# A minibinder against a BlaI/MecI/CopY family regulator

Target sequence: MSKVSNELTPAEIWLLNVLYELSEADIYSVLDRISHEREWKYTTVQTMIHHMCDKGYIVREKIGRRFMYKPTKPRSKMFETVLNKLFGLSLKHNPVPLVDYLMNIKKLNARDEQILRALLVEEE

Starting binder sequence: DEDDDDDDETFEFVIMMFGEYVQSIAEEAPDVFPKRTKRILRRLLSILVRIFRQSGKDDIARALSKAETLLKKLIEEREEEEEEEQ

Computed backbone of the complex, before any changes:
Amino acid sequence: MSKVSNELTPAEIWLLNVLYELSEADIYSVLDRISHEREWKYTTVQTMIHHMCDKGYIVREKIGRRFMYKPTKPRSKMFETVLNKLFGLSLKHNPVPLVDYLMNIKKLNARDEQILRALLVEEE
Amino acid sequence: DEDDDDDDETFEFVIMMFGEYVQSIAEEAPDVFPKRTKRILRRLLSILVRIFRQSGKDDIARALSKAETLLKKLIEEREEEEEEEQ
Repeated sequence: MSKVSNELTPAEIWLLNVLYELSEADIYSVLDRISHEREWKYTTVQTMIHHMCDKGYIVREKIGRRFMYKPTKPRSKMFETVLNKLFGLSLKHNPVPLVDYLMNIKKLNARDEQILRALLVEEE
Repeated sequence: DEDDDDDDETFEFVIMMFGEYVQSIAEEAPDVFPKRTKRILRRLLSILVRIFRQSGKDDIARALSKAETLLKKLIEEREEEEEEEQ
């Protein structure tokens, strides 16, 4: 498989969001935060985080006697990176790919779809 | 079942990242967004806020609402500037 497949898995995306909530955390803090939502063991979380480190999304730092993990980029810049990989386009100038995504996954009702379609055809 | 849950979490993560991105640009480089893009993003954020509030995802809805509010202010400020130039 190509190294372009260094994209995050859905589980890794979810865990990355947990790290943004915590800002900087050791594995135990992550486990405590997720204990109501997932039954992952320490080694599972550690393995996932290390994979995300290898992919460049998380950095490890030693603070005192423990390792702390944090995202490598602010959330806004990480989103730009993810968007470019997912949609192939820059959303700075063109929101159409995101609107198309939402319509294709059927998260919008018919009224909302009509509103957005009307906006997309508006002239400046 | 797990595939369905993963899809929802991916959607939530993407939308959270979208909201943070819009907020960052609106605060740091508001002129990057063309007028048409601001209007479309504001309306999209409004729709997403409603969807996530109805689903009980208030944290996500609040983040999106913050981005929407910033865009509304930018749109209103531009409209006021245009009136003063007239």

The target was a BlaI/MecI/CopY family transcriptional regulator from an Omnitrophica bacterium. The first helix of the 86-residue binder lay against a largely hydrophobic surface that included target Phe79, Val82 and Leu98. A loop crossed target Lys92, and the second helix covered target Pro95, Leu116, Leu119 and Leu120, with salt bridges at the margins. All structures and binding effects here were computed and would need experiments to confirm them.

## The loop and its flanking helices

The first candidate, F33D, fell into a weaker predicted affinity class than the starting design. Binder Phe33 had rested against target Lys92, and the variant could not be placed reliably. Although aspartate can pair with lysine, this spot probably favored a ring along the lysine's aliphatic stem.

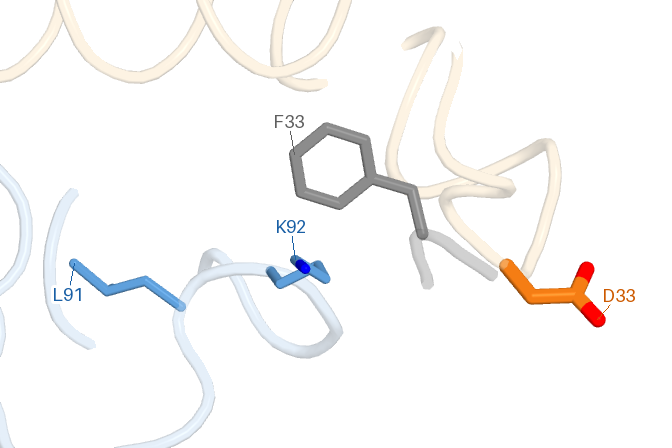
F33D beside target Leu91 and Lys92, with the old side chain gray, the new one orange and target residues blue. Throughout, dashed lines are the polar contacts of just the one model drawn; only those that persist from model to model count as bonds in the text.

For M17H+L48A, the computed verdict was an impaired binder. Binder Met17 had touched target Phe79 and Val82, and binder Leu48 had met target Leu102. No dependable complex emerged. Both substitutions reduced hydrophobic surface, so either could have been responsible.

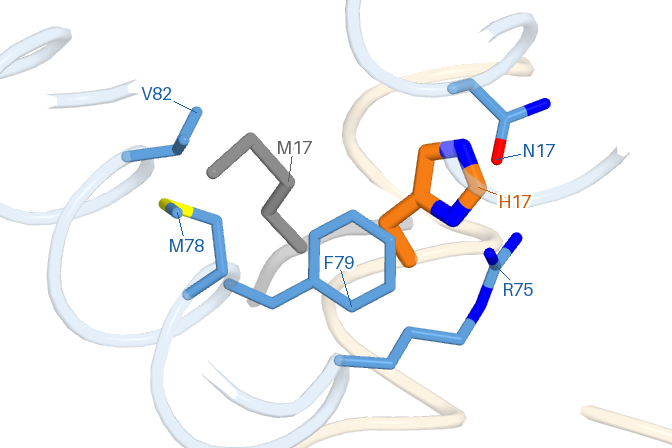
M17H near target Phe79 and Val82.

With F13L, binding was expected to stay level with the starting design, which was retained. The side chain exchanged target Ile13 for Trp14. Elsewhere, binder Glu20 gained a salt bridge to target Arg75 while binder Tyr21 lost target Phe79, apparently an even trade.

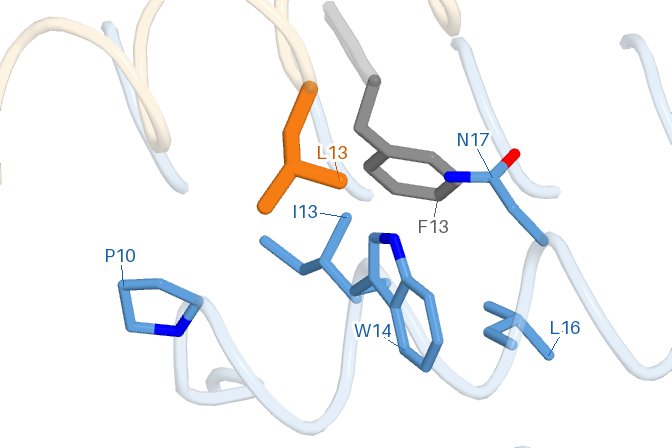
F13L near target Pro10, Ile13 and Trp14.

Y21V+F33Y+L41Y was predicted to benefit binding and became the best design so far. Binder Leu41 had only grazed target Pro95, whereas tyrosine lay against Pro95 and Leu91 and hydrogen-bonded to the latter's backbone. Binder Val21 kept target Phe79 and Glu80 but released Leu91, and binder Tyr33 preserved a ring on target Lys92. The Glu20 bridge to target Arg75 also appeared. Better filling at binder position 41 was a plausible explanation, but no substitution was tested alone.

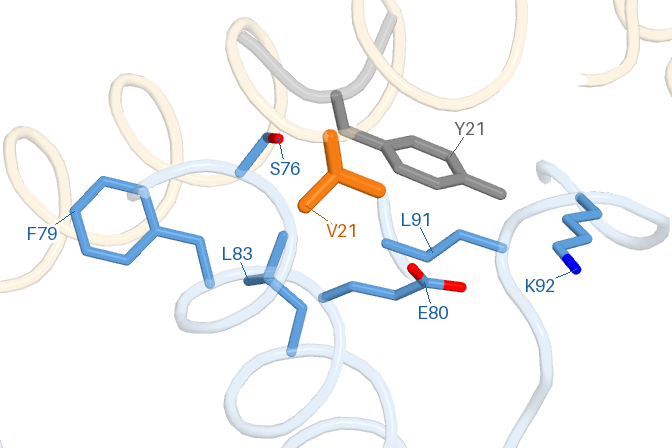
Y21V near target Phe79, Glu80 and Leu91.

With P34Y+R50S in place, predicted binding matched the best design so far, and the pair was not kept. Binder Tyr34 settled against target His93, which proline had only brushed, while Ser50 gave up the salt bridge to target Asp112. The effects may have cancelled, or both may have been small.

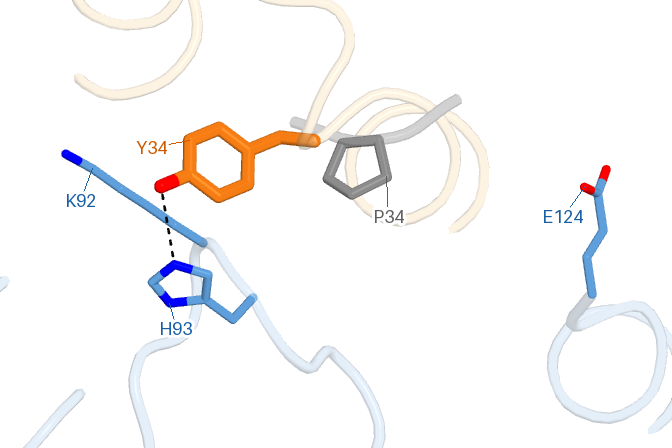
P34Y near target Lys92, His93 and Glu124.

## Along the helical faces

In silico, F13L+I40V improved affinity, and both substitutions were carried forward. Binder Leu13 touched target Ile13 and Trp14, where phenylalanine had touched Pro10 and Trp14. The smaller Val40 retained target Pro95, Leu119 and Leu120, and binder Thr37 gained contact with that proline. F13L had been neutral earlier, which hinted at a role for valine, but the background had since changed.

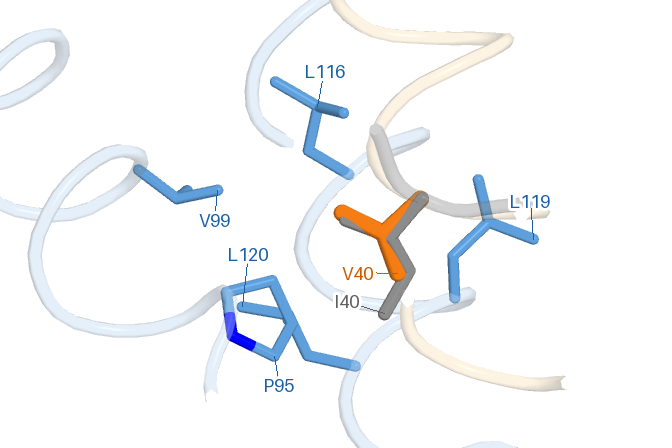
I40V among target Pro95, Leu119 and Leu120.

Predicted affinity for F18E+V32A+R43M was severely compromised, and the candidate had no trustworthy docking position. Binder Phe18 had contacted target Leu98, Val32 had met target Lys92, and Arg43 had lain along target Ile115, Leu116 and Leu119. Putting a carboxylate against leucine was probably costly, though the other substitutions could have contributed.

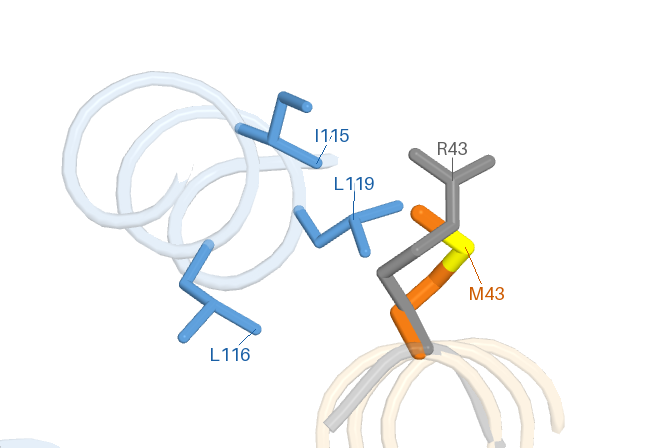
R43M, with the variant laid onto the earlier design's pose, near target Ile115, Leu116 and Leu119.

The computed verdict on A26V was an improved binder, and it was kept. Neither alanine nor valine at this first-helix position touched the target consistently, so the contacts did not explain the gain.

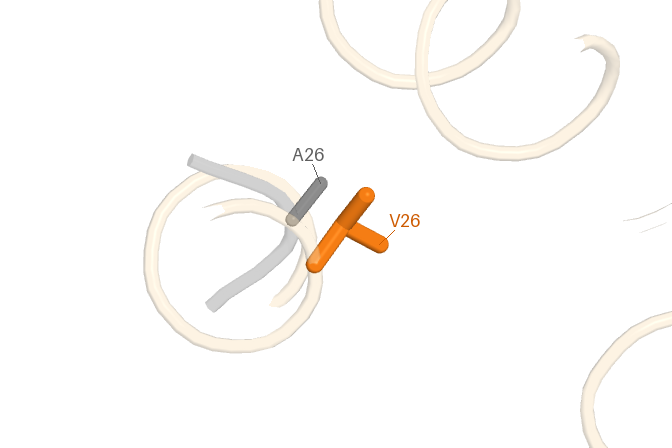
A26V, with no target residue close enough to be drawn.

## Around the loop and the polar rim

Once P34S+T37V was introduced, binding was expected to increase, making this the best design so far. Binder Ser34 replaced proline's contact with target His93 by a hydrogen bond to target Glu124. Binder Val37 leaned on His93 of the target, giving up threonine's hydrogen bond to that backbone and its contact with target Pro95. The pair may have shared out polar and nonpolar partners more favorably.

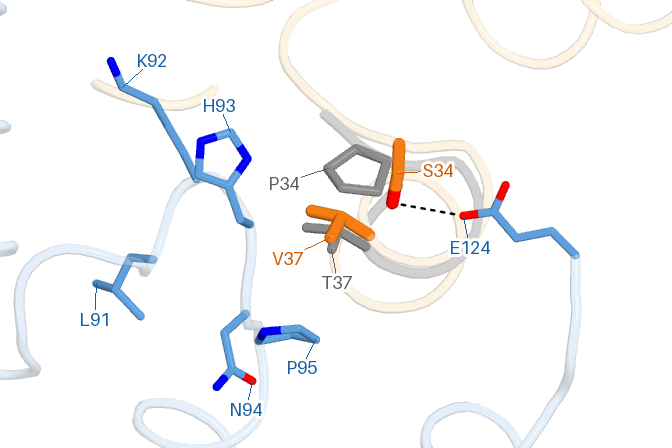
P34S+T37V near target His93, Pro95 and Glu124.

E12A+D31R was predicted to be neutral and was left behind. Neither binder position engaged the target steadily before or after, which probably explained why the shift in charge mattered little.

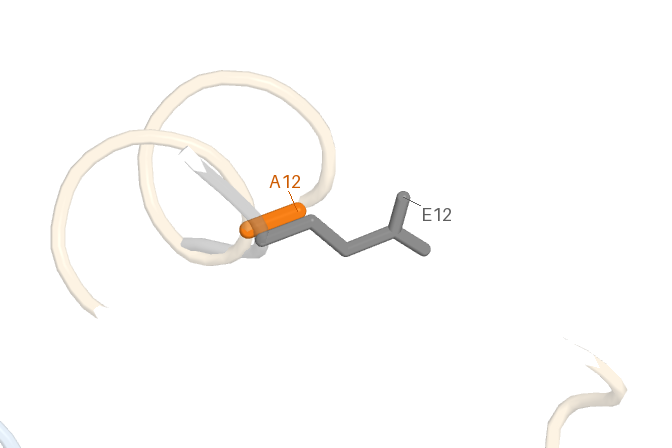
E12A, with no target residue near enough to show.

Carrying S24Y+I25H+V37E, the modelled binder greatly underperformed the best design so far. Binder Tyr24 traded a hydrogen bond to target Ser76 for packing against Ser76 and Lys77. Binder His25 kept target Lys92 and added a hydrogen bond to Glu80, while Glu37 stayed on target His93. Binder Arg36 lost its backbone hydrogen bond to target Glu124. The lost bonds, or charge at a packed position, may have outweighed the additions.

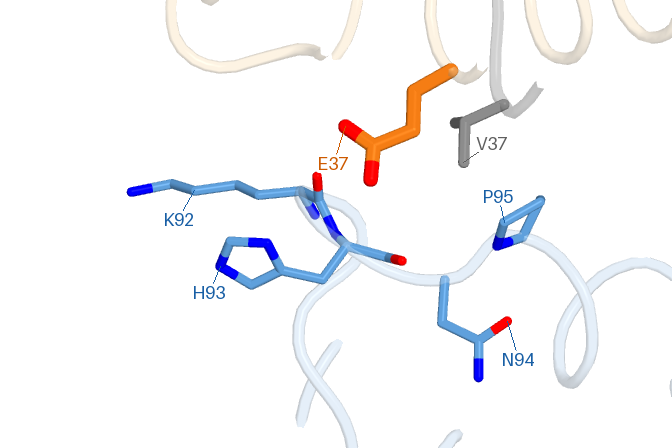
V37E near target Lys92, His93 and Pro95.

The computed affinity of D8R+E20D was on par with the best design so far, which stayed unchanged. Binder position 8 lost its salt bridge to target Lys107. Asp20 preserved glutamate's bridge to target Arg75 and contact with Phe79, and took over from binder Ser24 in hydrogen-bonding to target Ser76. The Lys107 bridge seemed dispensable in this combination.

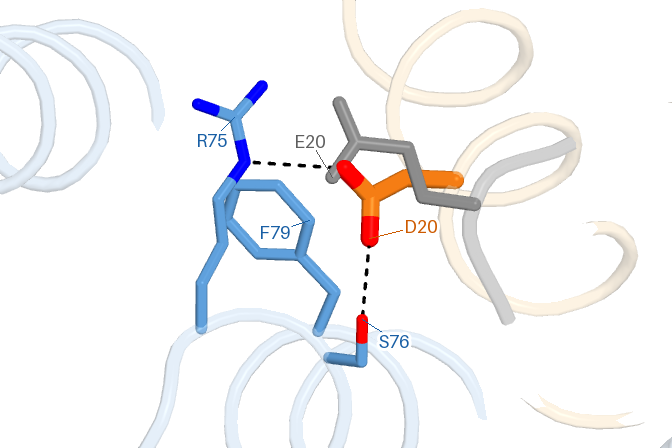
E20D beside target Arg75, Ser76 and Phe79.

F18Y left the predicted affinity class unaltered and was not adopted. Either ring rested on target Leu98, suggesting that the hydroxyl was tolerated but added little.

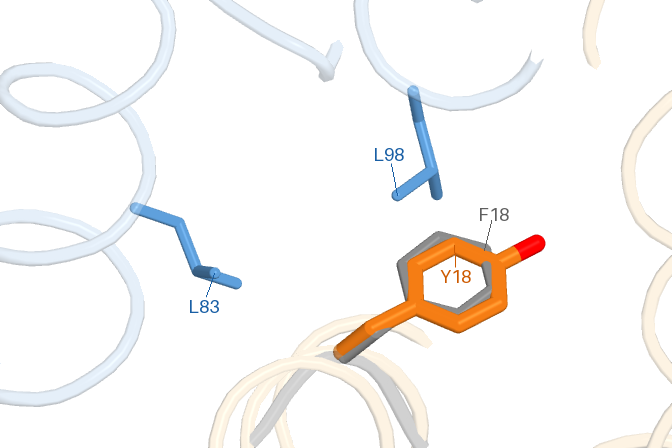
F18Y near target Leu83 and Leu98.

For R36G, the predicted verdict was an equivalent binder, so arginine stayed. Binder Arg36 had hydrogen-bonded to the backbone of target Leu120 and engaged Glu124, whereas glycine merely skimmed target Glu123. These contacts near the end of the target chain apparently contributed little net benefit.

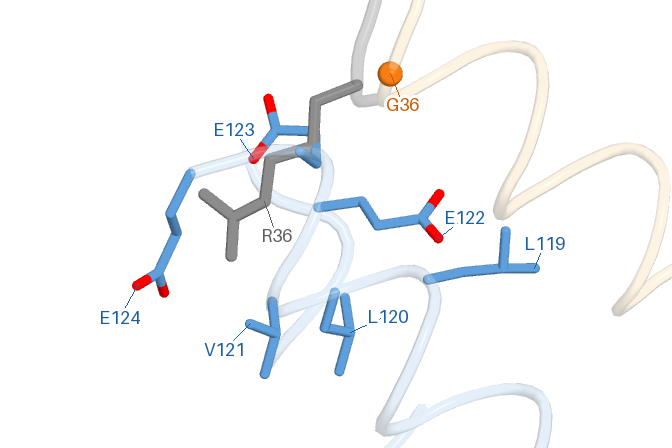
R36G near target Leu120, Glu123 and Glu124.

## The second helix and the hydrophobic surface

With Y41L+L48D, binding was expected to fall sharply, and no reliable bound arrangement was found. Leucine could not reproduce binder Tyr41's hydrogen bond to the target Leu91 backbone. Binder Leu48 had been only lightly in touch with target Leu102, but aspartate brought charge to that nonpolar neighborhood. Both candidates that replaced Leu48 fared poorly, though neither isolated it.

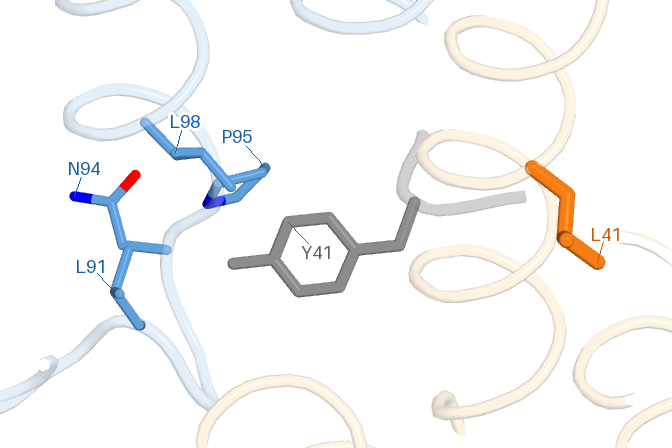
Y41L, with the variant laid onto the earlier design's pose, near target Leu91 and Pro95.

Applied to this binder, K35H+I47L was predicted to be detrimental. Binder His35 lost lysine's contact with target Glu124, while Leu47 kept isoleucine's partners, target Asp112 and Leu116. Binder Arg36 shifted from target Leu120 and Glu124 to Glu123. This candidate alone could not separate the two substitutions.

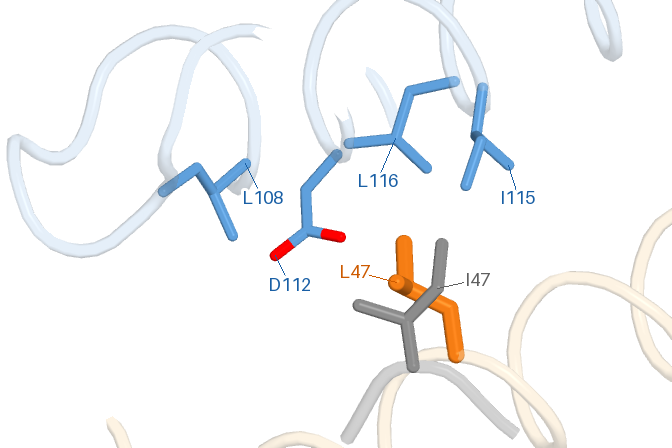
I47L near target Asp112, Ile115 and Leu116.

With only I47L in place, the modelled binder fell far short of the best design so far. Leucine again touched target Asp112 and Leu116, but binder Arg43 lost target Leu116 and binder Arg36 lost target Glu124. Moving the side chain's branch point may have disturbed neighboring packing, even with size and hydrophobicity conserved.

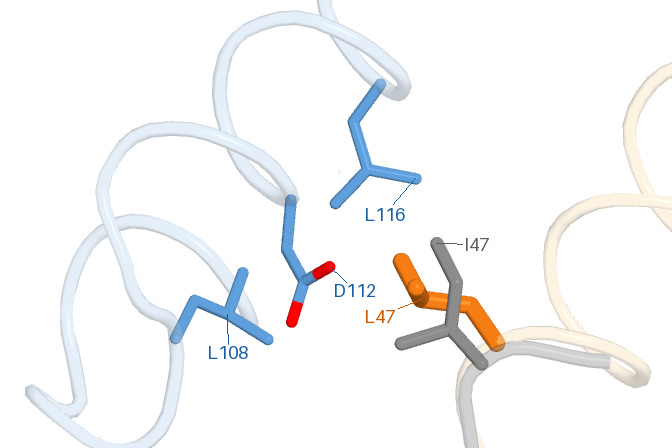
I47L near target Leu108, Asp112 and Leu116.

In silico, affinity declined steeply with V40W. Tryptophan retained target Pro95, Leu119 and Leu120 and also reached Val99, yet binder Met16 lost target Phe79 and binder Arg36 lost target Glu124. A site that accepted isoleucine and valine probably could not fit an indole without displacing other parts of the interface.

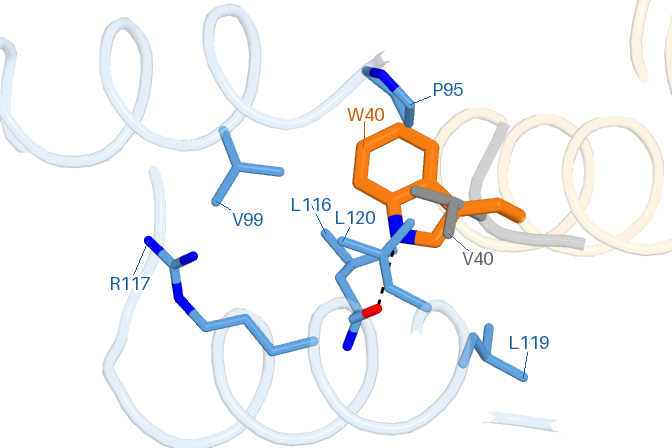
V40W among target Pro95, Val99, Leu119 and Leu120.

## The first helix

Predicted affinity for L13R+V14F+E20Y was heavily compromised. Binder Arg13 left target Trp14 for Thr9, Pro10, Ile13 and a salt bridge with Glu7. Binder Phe14 added target Leu83 and Leu98 to valine's partners, Phe87 and Tyr101. Binder Tyr20 reached target Ile13 and Asn17 but forfeited the Arg75 bridge, and the binder's links to target Arg38 and Ser76 also vanished. Such widespread change suggested that the larger side chains forced a poorer seating of the helix.

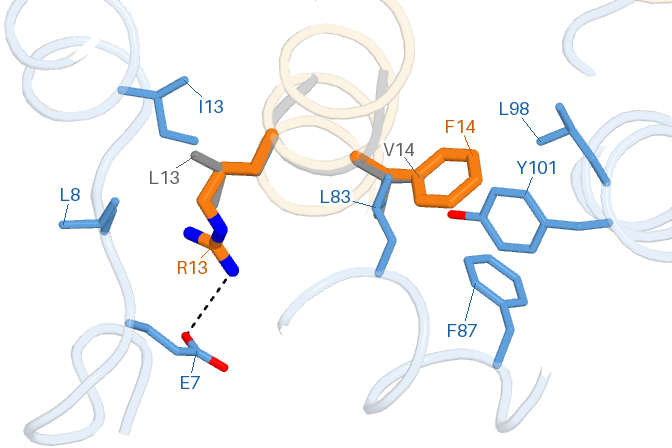
L13R+V14F, with the old binder laid onto the new pose, near target Glu7, Ile13, Phe87 and Tyr101.

## What the predictions favor

The best design overall carried F13L+Y21V+A26V+F33Y+P34S+T37V+I40V+L41Y. It was predicted to bind far better than the start, with a confidently modelled interface.

Final binder sequence: DEDDDDDDETFELVIMMFGEVVQSIVEEAPDVYSKRVKRVYRRLLSILVRIFRQSGKDDIARALSKAETLLKKLIEEREEEEEEEQ

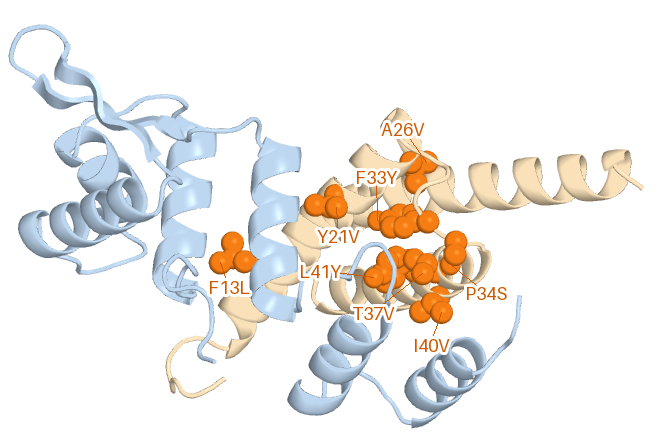
The whole final complex, with the target pale blue, the binder pale orange and side chains that differ from the start as orange spheres.

The predictions favored closely fitted hydrophobic faces on both binder helices. On the first, Phe11, Val14, Met17, Val21 and an aromatic residue at 18 covered the target surface around Phe79, Phe87, Leu98 and Leu102. On the second, they favored a compact aliphatic residue at 40, tyrosine at 41 reaching the target Leu91 backbone, and isoleucine specifically at 47, alongside the retained Arg43, Leu44 and Leu48.

Around that core, the favored binder had a ring at 33 against target Lys92, an acid at 20 facing target Arg75, serines at 24 and 34 for hydrogen bonding, and valines at 26 and 37. Several of these preferences rested on combined substitutions. Binder positions 8, 12, 31, 36 and 50 tolerated the changes tried. The predictions argued against new charges at nonpolar contacts and against oversized side chains at already packed positions, even when they touched more of the target.